Interviewer: The target is a bacterial OsmC-like protein: MTELHLDLTIDKLSGPTKEHIKVNNYWAAVGLDRYHKNSKAEFEFNIDGISTKNIVTWDSKFPKVAMKEDKDIANHGGVALAWFVMSVIMDYKYVEQTEIGDGVDYRFSKTEPDDDDLNFLDEEYHFVEISGILEEKKSNTLVNRIKNKHEQINRGSKRDQSSSVVVTLFAKPTTVKEIHK

The starting design is a 65-residue minibinder: QLSPATDAAINAAFSAYWEALKAIRARNGDDDDDDDDDDDDDDNPDRRRLSYYMNLLLAKLLDQQ

The two are predicted to dock like this:
Amino acid sequence: MTELHLDLTIDKLSGPTKEHIKVNNYWAAVGLDRYHKNSKAEFEFNIDGISTKNIVTWDSKFPKVAMKEDKDIANHGGVALAWFVMSVIMDYKYVEQTEIGDGVDYRFSKTEPDDDDLNFLDEEYHFVEISGILEEKKSNTLVNRIKNKHEQINRGSKRDQSSSVVVTLFAKPTTVKEIHK
Amino acid sequence: QLSPATDAAINAAFSAYWEALKAIRARNGDDDDDDDDDDDDDDNPDRRRLSYYMNLLLAKLLDQQ
Repeated sequence: MTELHLDLTIDKLSGPTKEHIKVNNYWAAVGLDRYHKNSKAEFEFNIDGISTKNIVTWDSKFPKVAMKEDKDIANHGGVALAWFVMSVIMDYKYVEQTEIGDGVDYRFSKTEPDDDDLNFLDEEYHFVEISGILEEKKSNTLVNRIKNKHEQINRGSKRDQSSSVVVTLFAKPTTVKEIHK
Repeated sequence: QLSPATDAAINAAFSAYWEALKAIRARNGDDDDDDDDDDDDDDNPDRRRLSYYMNLLLAKLLDQQ
């Protein structure tokens, strides 16, 4: 079983700054530390129906007592795990934020953009809607969140583009990436 | 590992964030609900914008250390 540090995203993913990735990773660490000891957990990654397990480690040195708002932990921590999955596991090289109204949060590319190249059209990106859940409740389950995020993509302007939903459940822990049909 | 100056700046940033969040909640009449606490959906655009900019500010403060 491979052991992977969450901060590997810094080495693999371009677009955001190293510090932006690190801040998101600290929010993820707050969420993970609530349920898992020693800054380490066996993660289940379910990627387009294929389940794998990895030991994931993370840095807990920054987390502040002020990082306590559950919505921020779930949101920014969910972004951290999605960026990790798409870059470290799926080998995407580049990410940028999408436009308001697109129905998805980010768009990823397998290549870094060339400043002189006008080739990055919508069809060259993979669009990703991201979500996070700290722990499941009767009204807020992983299965339902994934379903609702697929429905969100269908309502947005990028519904006909290549896209996925990525949702992290911190308490388990698992990250599910599911291609949008 | 944070310098005292960076740590103080981060604490000040969080204090300002909480005051702004309190003001947003007061304008909207929001009640806390367990189901809403861990939902990362942004059905309030003011809260979404505030949270995004707070995250960028934290990144900038770490870059300056």

How does it sit?

Designer: All structures and binding effects here are model predictions, with no assay behind them. The binder has two helices joined by an aspartate-rich loop. Helix 1 lies against the target's F62, A66 and E69, and helix 2 against its E19, H20, V23 and H76. The loop reaches toward the target's R145 and K149.

Interviewer: What does W18->Y do in helix 1?

Designer: The tryptophan rests against the target's E69. Predicted affinity rises, and this design becomes the parent sequence. Tyrosine packs against the target's A66 and K68 and hydrogen-bonds to the A66 backbone, while binder L21 gains contact with E69. The smaller ring and its hydroxyl probably suit this exposed backbone.

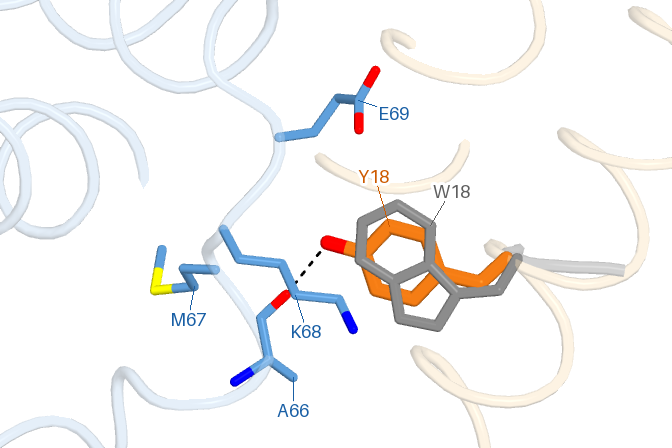
W18->Y beside target A66, K68 and E69, with the old side chain gray, the new one orange and target residues blue. In every panel, a dashed line is a polar contact in that particular model; the text goes by what most predictions agree on, which may be fewer bonds.

Interviewer: And F14->A + D33->N + D63->A?

Designer: F14 touches the target's W27, A66 and M67, D33 has no lasting contact, and D63 sits against the like-charged target E19. Predicted affinity rises, so all three mutations enter the parent sequence. A14 touches only A66, N33 stays free, and A63 meets E19 without a charge. Binder I10, L58 and L62 gain packing, though N55 loses its hydrogen bond to target H76. Less bulk at 14 may let the helices settle, but no mutation is tested alone.

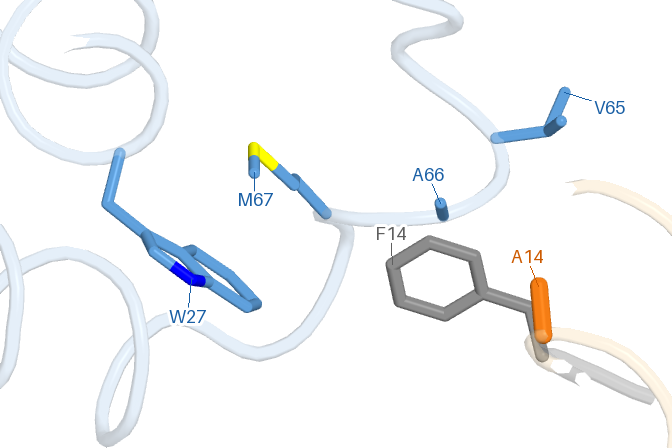
F14->A near target W27, A66 and M67.

Interviewer: What about D39->E + R47->N?

Designer: D39, in the loop, grazes the target's G132. R47, in helix 2, lies along target K71 and forms a salt bridge with D72. Here predicted affinity falls. E39 reaches K71 and pairs with target R145, but N47 loses contact. The new salt bridge may not repay the lost one.

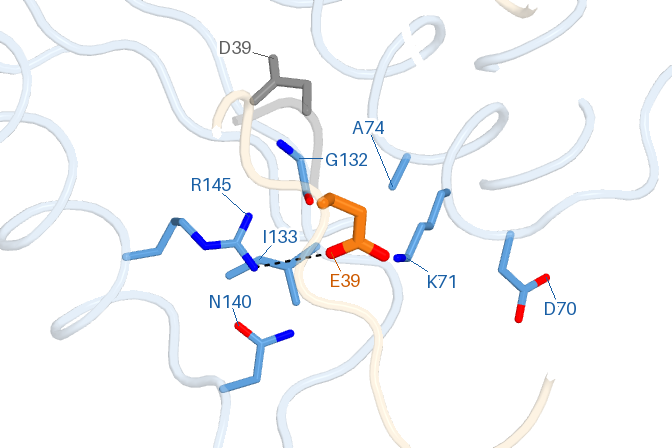
D39->E with target K71, G132 and R145.

Interviewer: Suppose it is D36->V + D39->G + R47->A?

Designer: D36 skims the target's K137 and N140, and D39 and R47 start as before. Predicted affinity holds steady, and the parent sequence stays. V36 and G39 only brush the target, A47 makes no stable contact, and binder D40 nears the like-charged target E129. So the R47 salt bridge can go without a net cost, which weakens it as the explanation for the previous design.

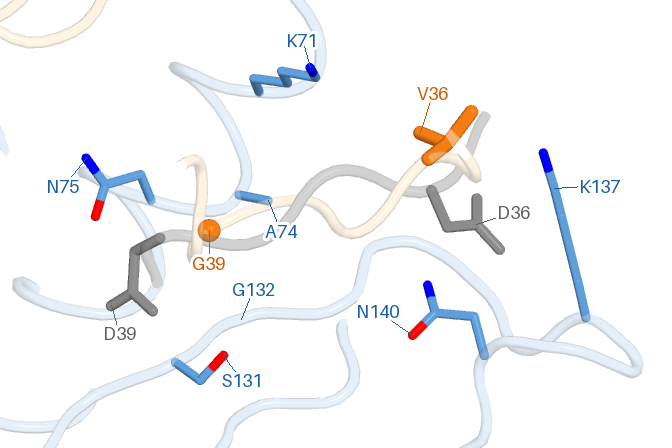
D39->G and D36->V near target K71, K137 and N140.

Interviewer: How does D7->E + A63->D fare?

Designer: D7, in helix 1, hardly reaches the target's P63, and binder A63 rests on target E19. Predicted affinity is about the same. E7 packs against P63, and D63 puts a negative charge back beside E19. Either the effects cancel or that repulsion matters little.

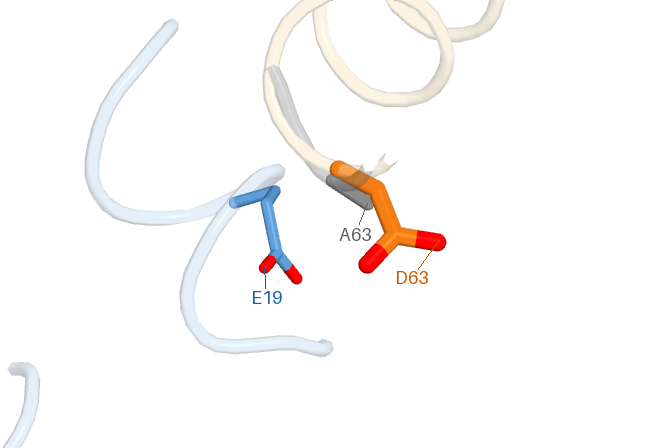
A63->D beside target E19.

Interviewer: And D7->E + D37->E?

Designer: D7 again grazes target P63, while D37 lies against the target's D70 and K71. There is no real change in predicted affinity. E7 gains contact with P63 as binder I10 loses it, and E37 sits near the like-charged D70. The longer acids seem merely to trade contacts.

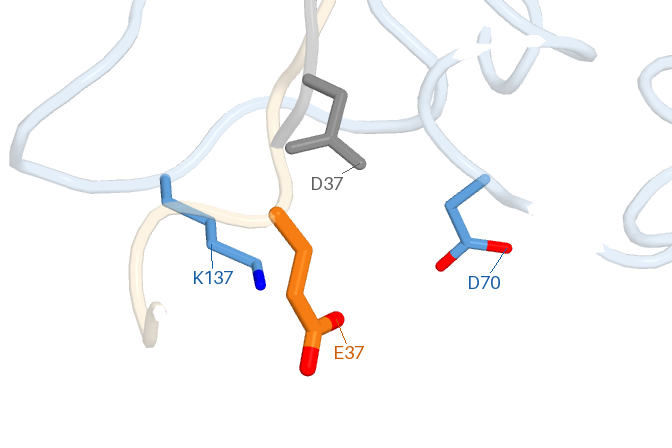
D37->E near target D70 and K137, with the old binder overlaid on the new pose.

Interviewer: What happens with L2->F + Y18->W?

Designer: L2, near the binder's start, touches target P63. Y18 contacts the target's A66, K68 and E69, hydrogen-bonding to the backbone of the first two. Predicted affinity falls. F2 spreads onto target Y26 and F62, but W18 keeps only the packing with K68 and E69. Losing the backbone bonds is the likely cost, consistent with W18->Y on its own.

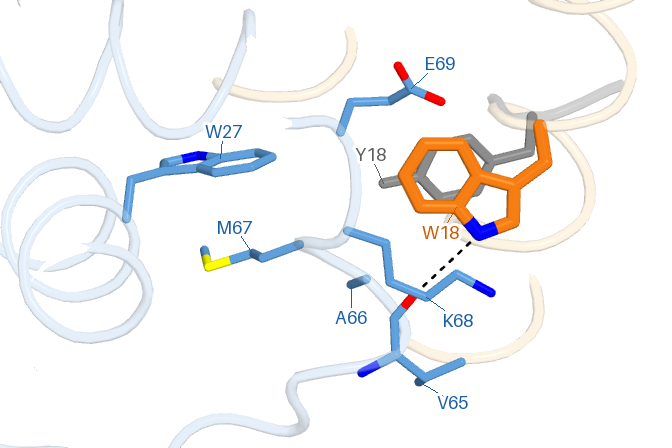
Y18->W beside target A66, K68 and E69.

Interviewer: What about D35->G alone?

Designer: This loop aspartate just brushes the target's K137. Predicted affinity stays level. Glycine has no persistent contact, so the acid probably contributes little.

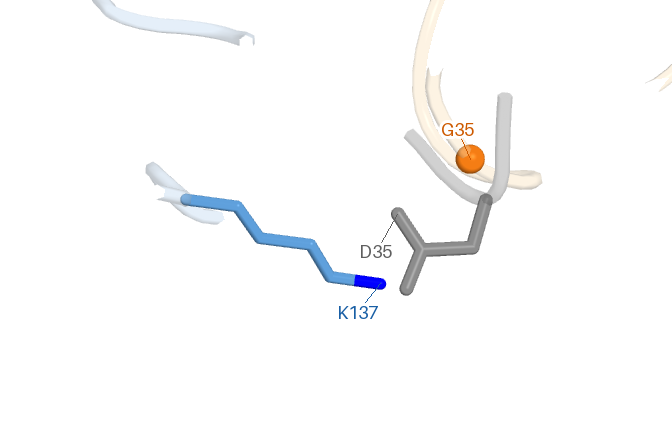
D35->G near target K137.

Interviewer: And D37->S + R47->P?

Designer: D37 touches the target's D70 and K71, and R47 its K71 and D72. This pair makes predicted affinity fall. S37 hydrogen-bonds to target R145, while P47 loses contact. Since alanine at 47 is tolerated in another combination, proline may be disturbing helix 2, though the serine could also be responsible.

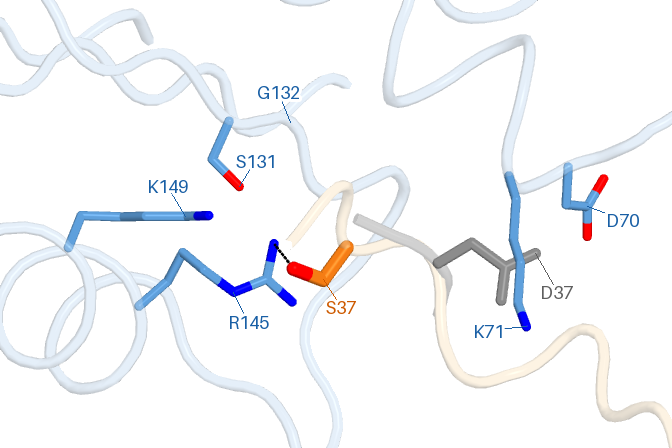
D37->S with target D70, K71 and R145.

Interviewer: What comes of D38->L + S51->K + Y52->W?

Designer: D38 grazes target G132. In helix 2, S51 hydrogen-bonds to the target's D72 and H76, and Y52 to its Q97. Predicted affinity falls. L38 makes only glancing contacts, K51 leans on D72 and H76 without those bonds, and W52 scarcely reaches Q97. Larger side chains seem a poor exchange for well-placed hydroxyls.

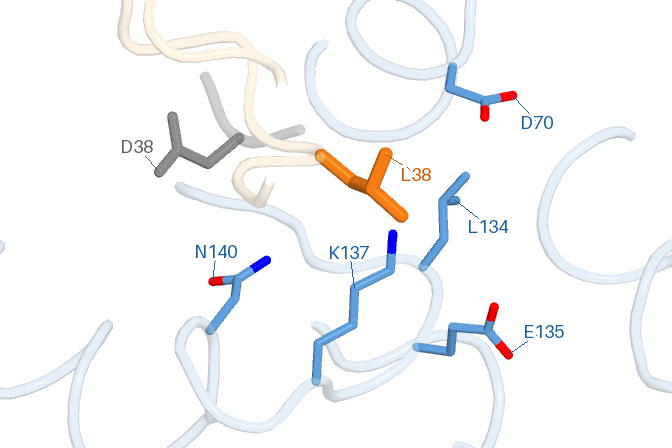
D38->L near target D70, K137 and N140, with the old binder overlaid on the new pose.

Interviewer: How about N11->M + Y18->K + D37->E?

Designer: N11, in helix 1, skims target V65. Y18 holds the target's A66 to E69 stretch, and D37 touches its D70 and K71. Predicted affinity hardly moves. M11 packs against V65, K18 loses contact, E37 brushes K71, and binder R47 gains a salt bridge with target E69. Those gains may offset losing the tyrosine.

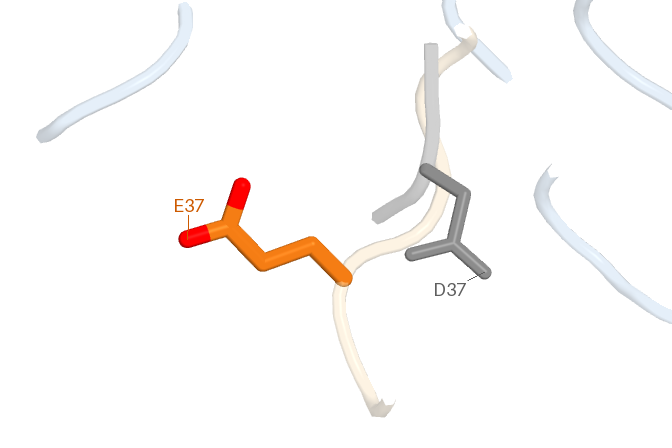
D37->E, with the old binder overlaid on the new pose and no target residue close enough to draw.

Interviewer: And A14->T + D40->N + A63->L?

Designer: A14 rests on target A66 and A63 on target E19, while D40 has no regular partner. Predicted affinity falls sharply. The new residues show the same pattern, and binder Y18 loses its packing against A66. Branched threonine might nudge helix 1, but the contacts don't explain so large a drop.

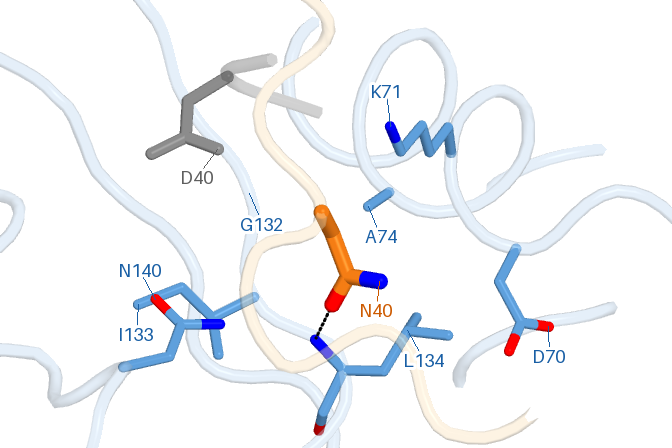
D40->N near target D70, K71 and A74, with the old binder overlaid on the new pose.

Interviewer: What does M54->Y + L56->R do?

Designer: Both lie in helix 2, where M54 hardly touches target A66 and L56 grazes target H20. Predicted affinity rises, making this the parent sequence. Y54 packs against target W27 and hydrogen-bonds to the A66 backbone. R56 has no settled contact, and binder I10 slips off target P63. The tyrosine is the plausible contributor, though it is not tested separately.

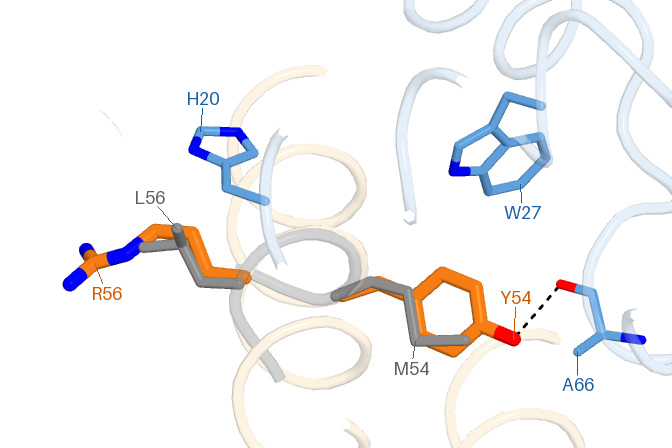
M54->Y and L56->R with target H20, W27 and A66.

Interviewer: And R47->Y?

Designer: The arginine still lies along target K71 and pairs with D72. Predicted affinity is essentially unchanged. Tyrosine keeps the K71 packing and hydrogen-bonds to D72, suggesting that a positive charge is optional here.

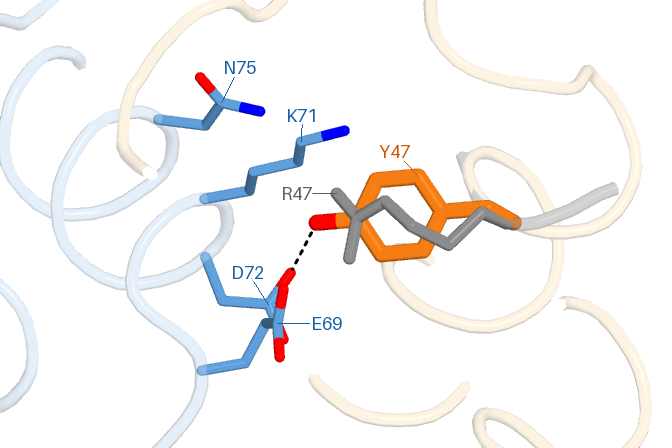
R47->Y beside target K71 and D72.

Interviewer: What about L62->S + A63->H?

Designer: Near the end of helix 2, L62 nestles against the target's E19, V23 and F62, and A63 touches E19. Predicted affinity falls steeply. The binder has no reliable placement, so new contacts cannot be read. Serine probably removes a hydrophobic anchor, though histidine may share the blame.

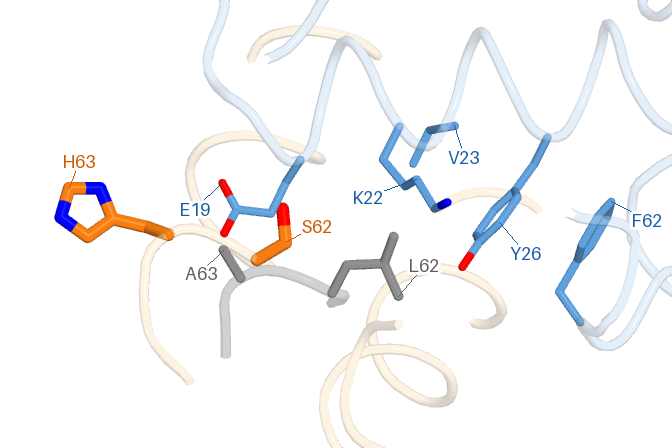
L62->S and A63->H near target E19, V23 and F62.

Interviewer: Which design comes out best overall?

Designer: The one carrying F14->A + W18->Y + D33->N + M54->Y + L56->R + D63->A. Its modelled interface is confident, and its predicted affinity is far above the start's. Its sequence is: QLSPATDAAINAAASAYYEALKAIRARNGDDDNDDDDDDDDDDNPDRRRLSYYYNRLLAKLLAQQ

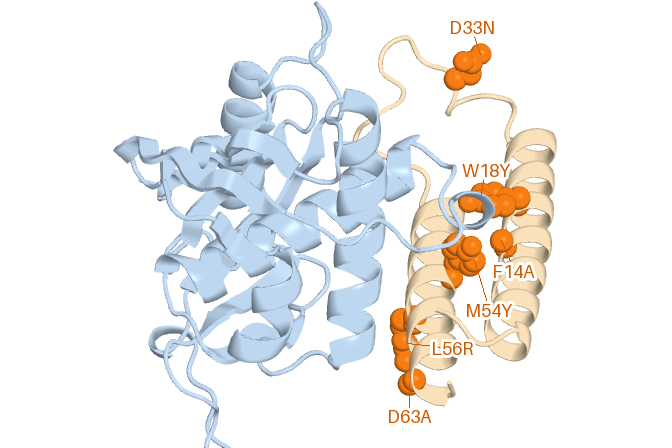
The final complex, with the target pale blue, the binder pale orange and side chains that differ from the start as orange spheres.

Interviewer: So what does this target want from a binder?

Designer: The predictions favor tyrosines at binder positions 18 and 54, whose rings pack while their hydroxyls reach the target's backbone around A66. They favor hydrophobic side chains at 10, 58 and 62 against the target's V23 and F62 patch, and alanine at 14 and 63, although aspartate at 63 is tolerated. Binder Y17, S51 and N55 supply hydrogen bonds to the target's D72, H76, N24 and W27. Binder R25 pairs with target E69, and loop acids 39 and 41 with target R145 and K149, while positions 35 and 47 allow some variation.

Tryptophan at 18 is disfavored. On the evidence of combined mutations only, it also seems best to avoid proline at 47, bulkier residues at 51 and 52, enlarging 14 and 63 together, and a small polar residue at 62.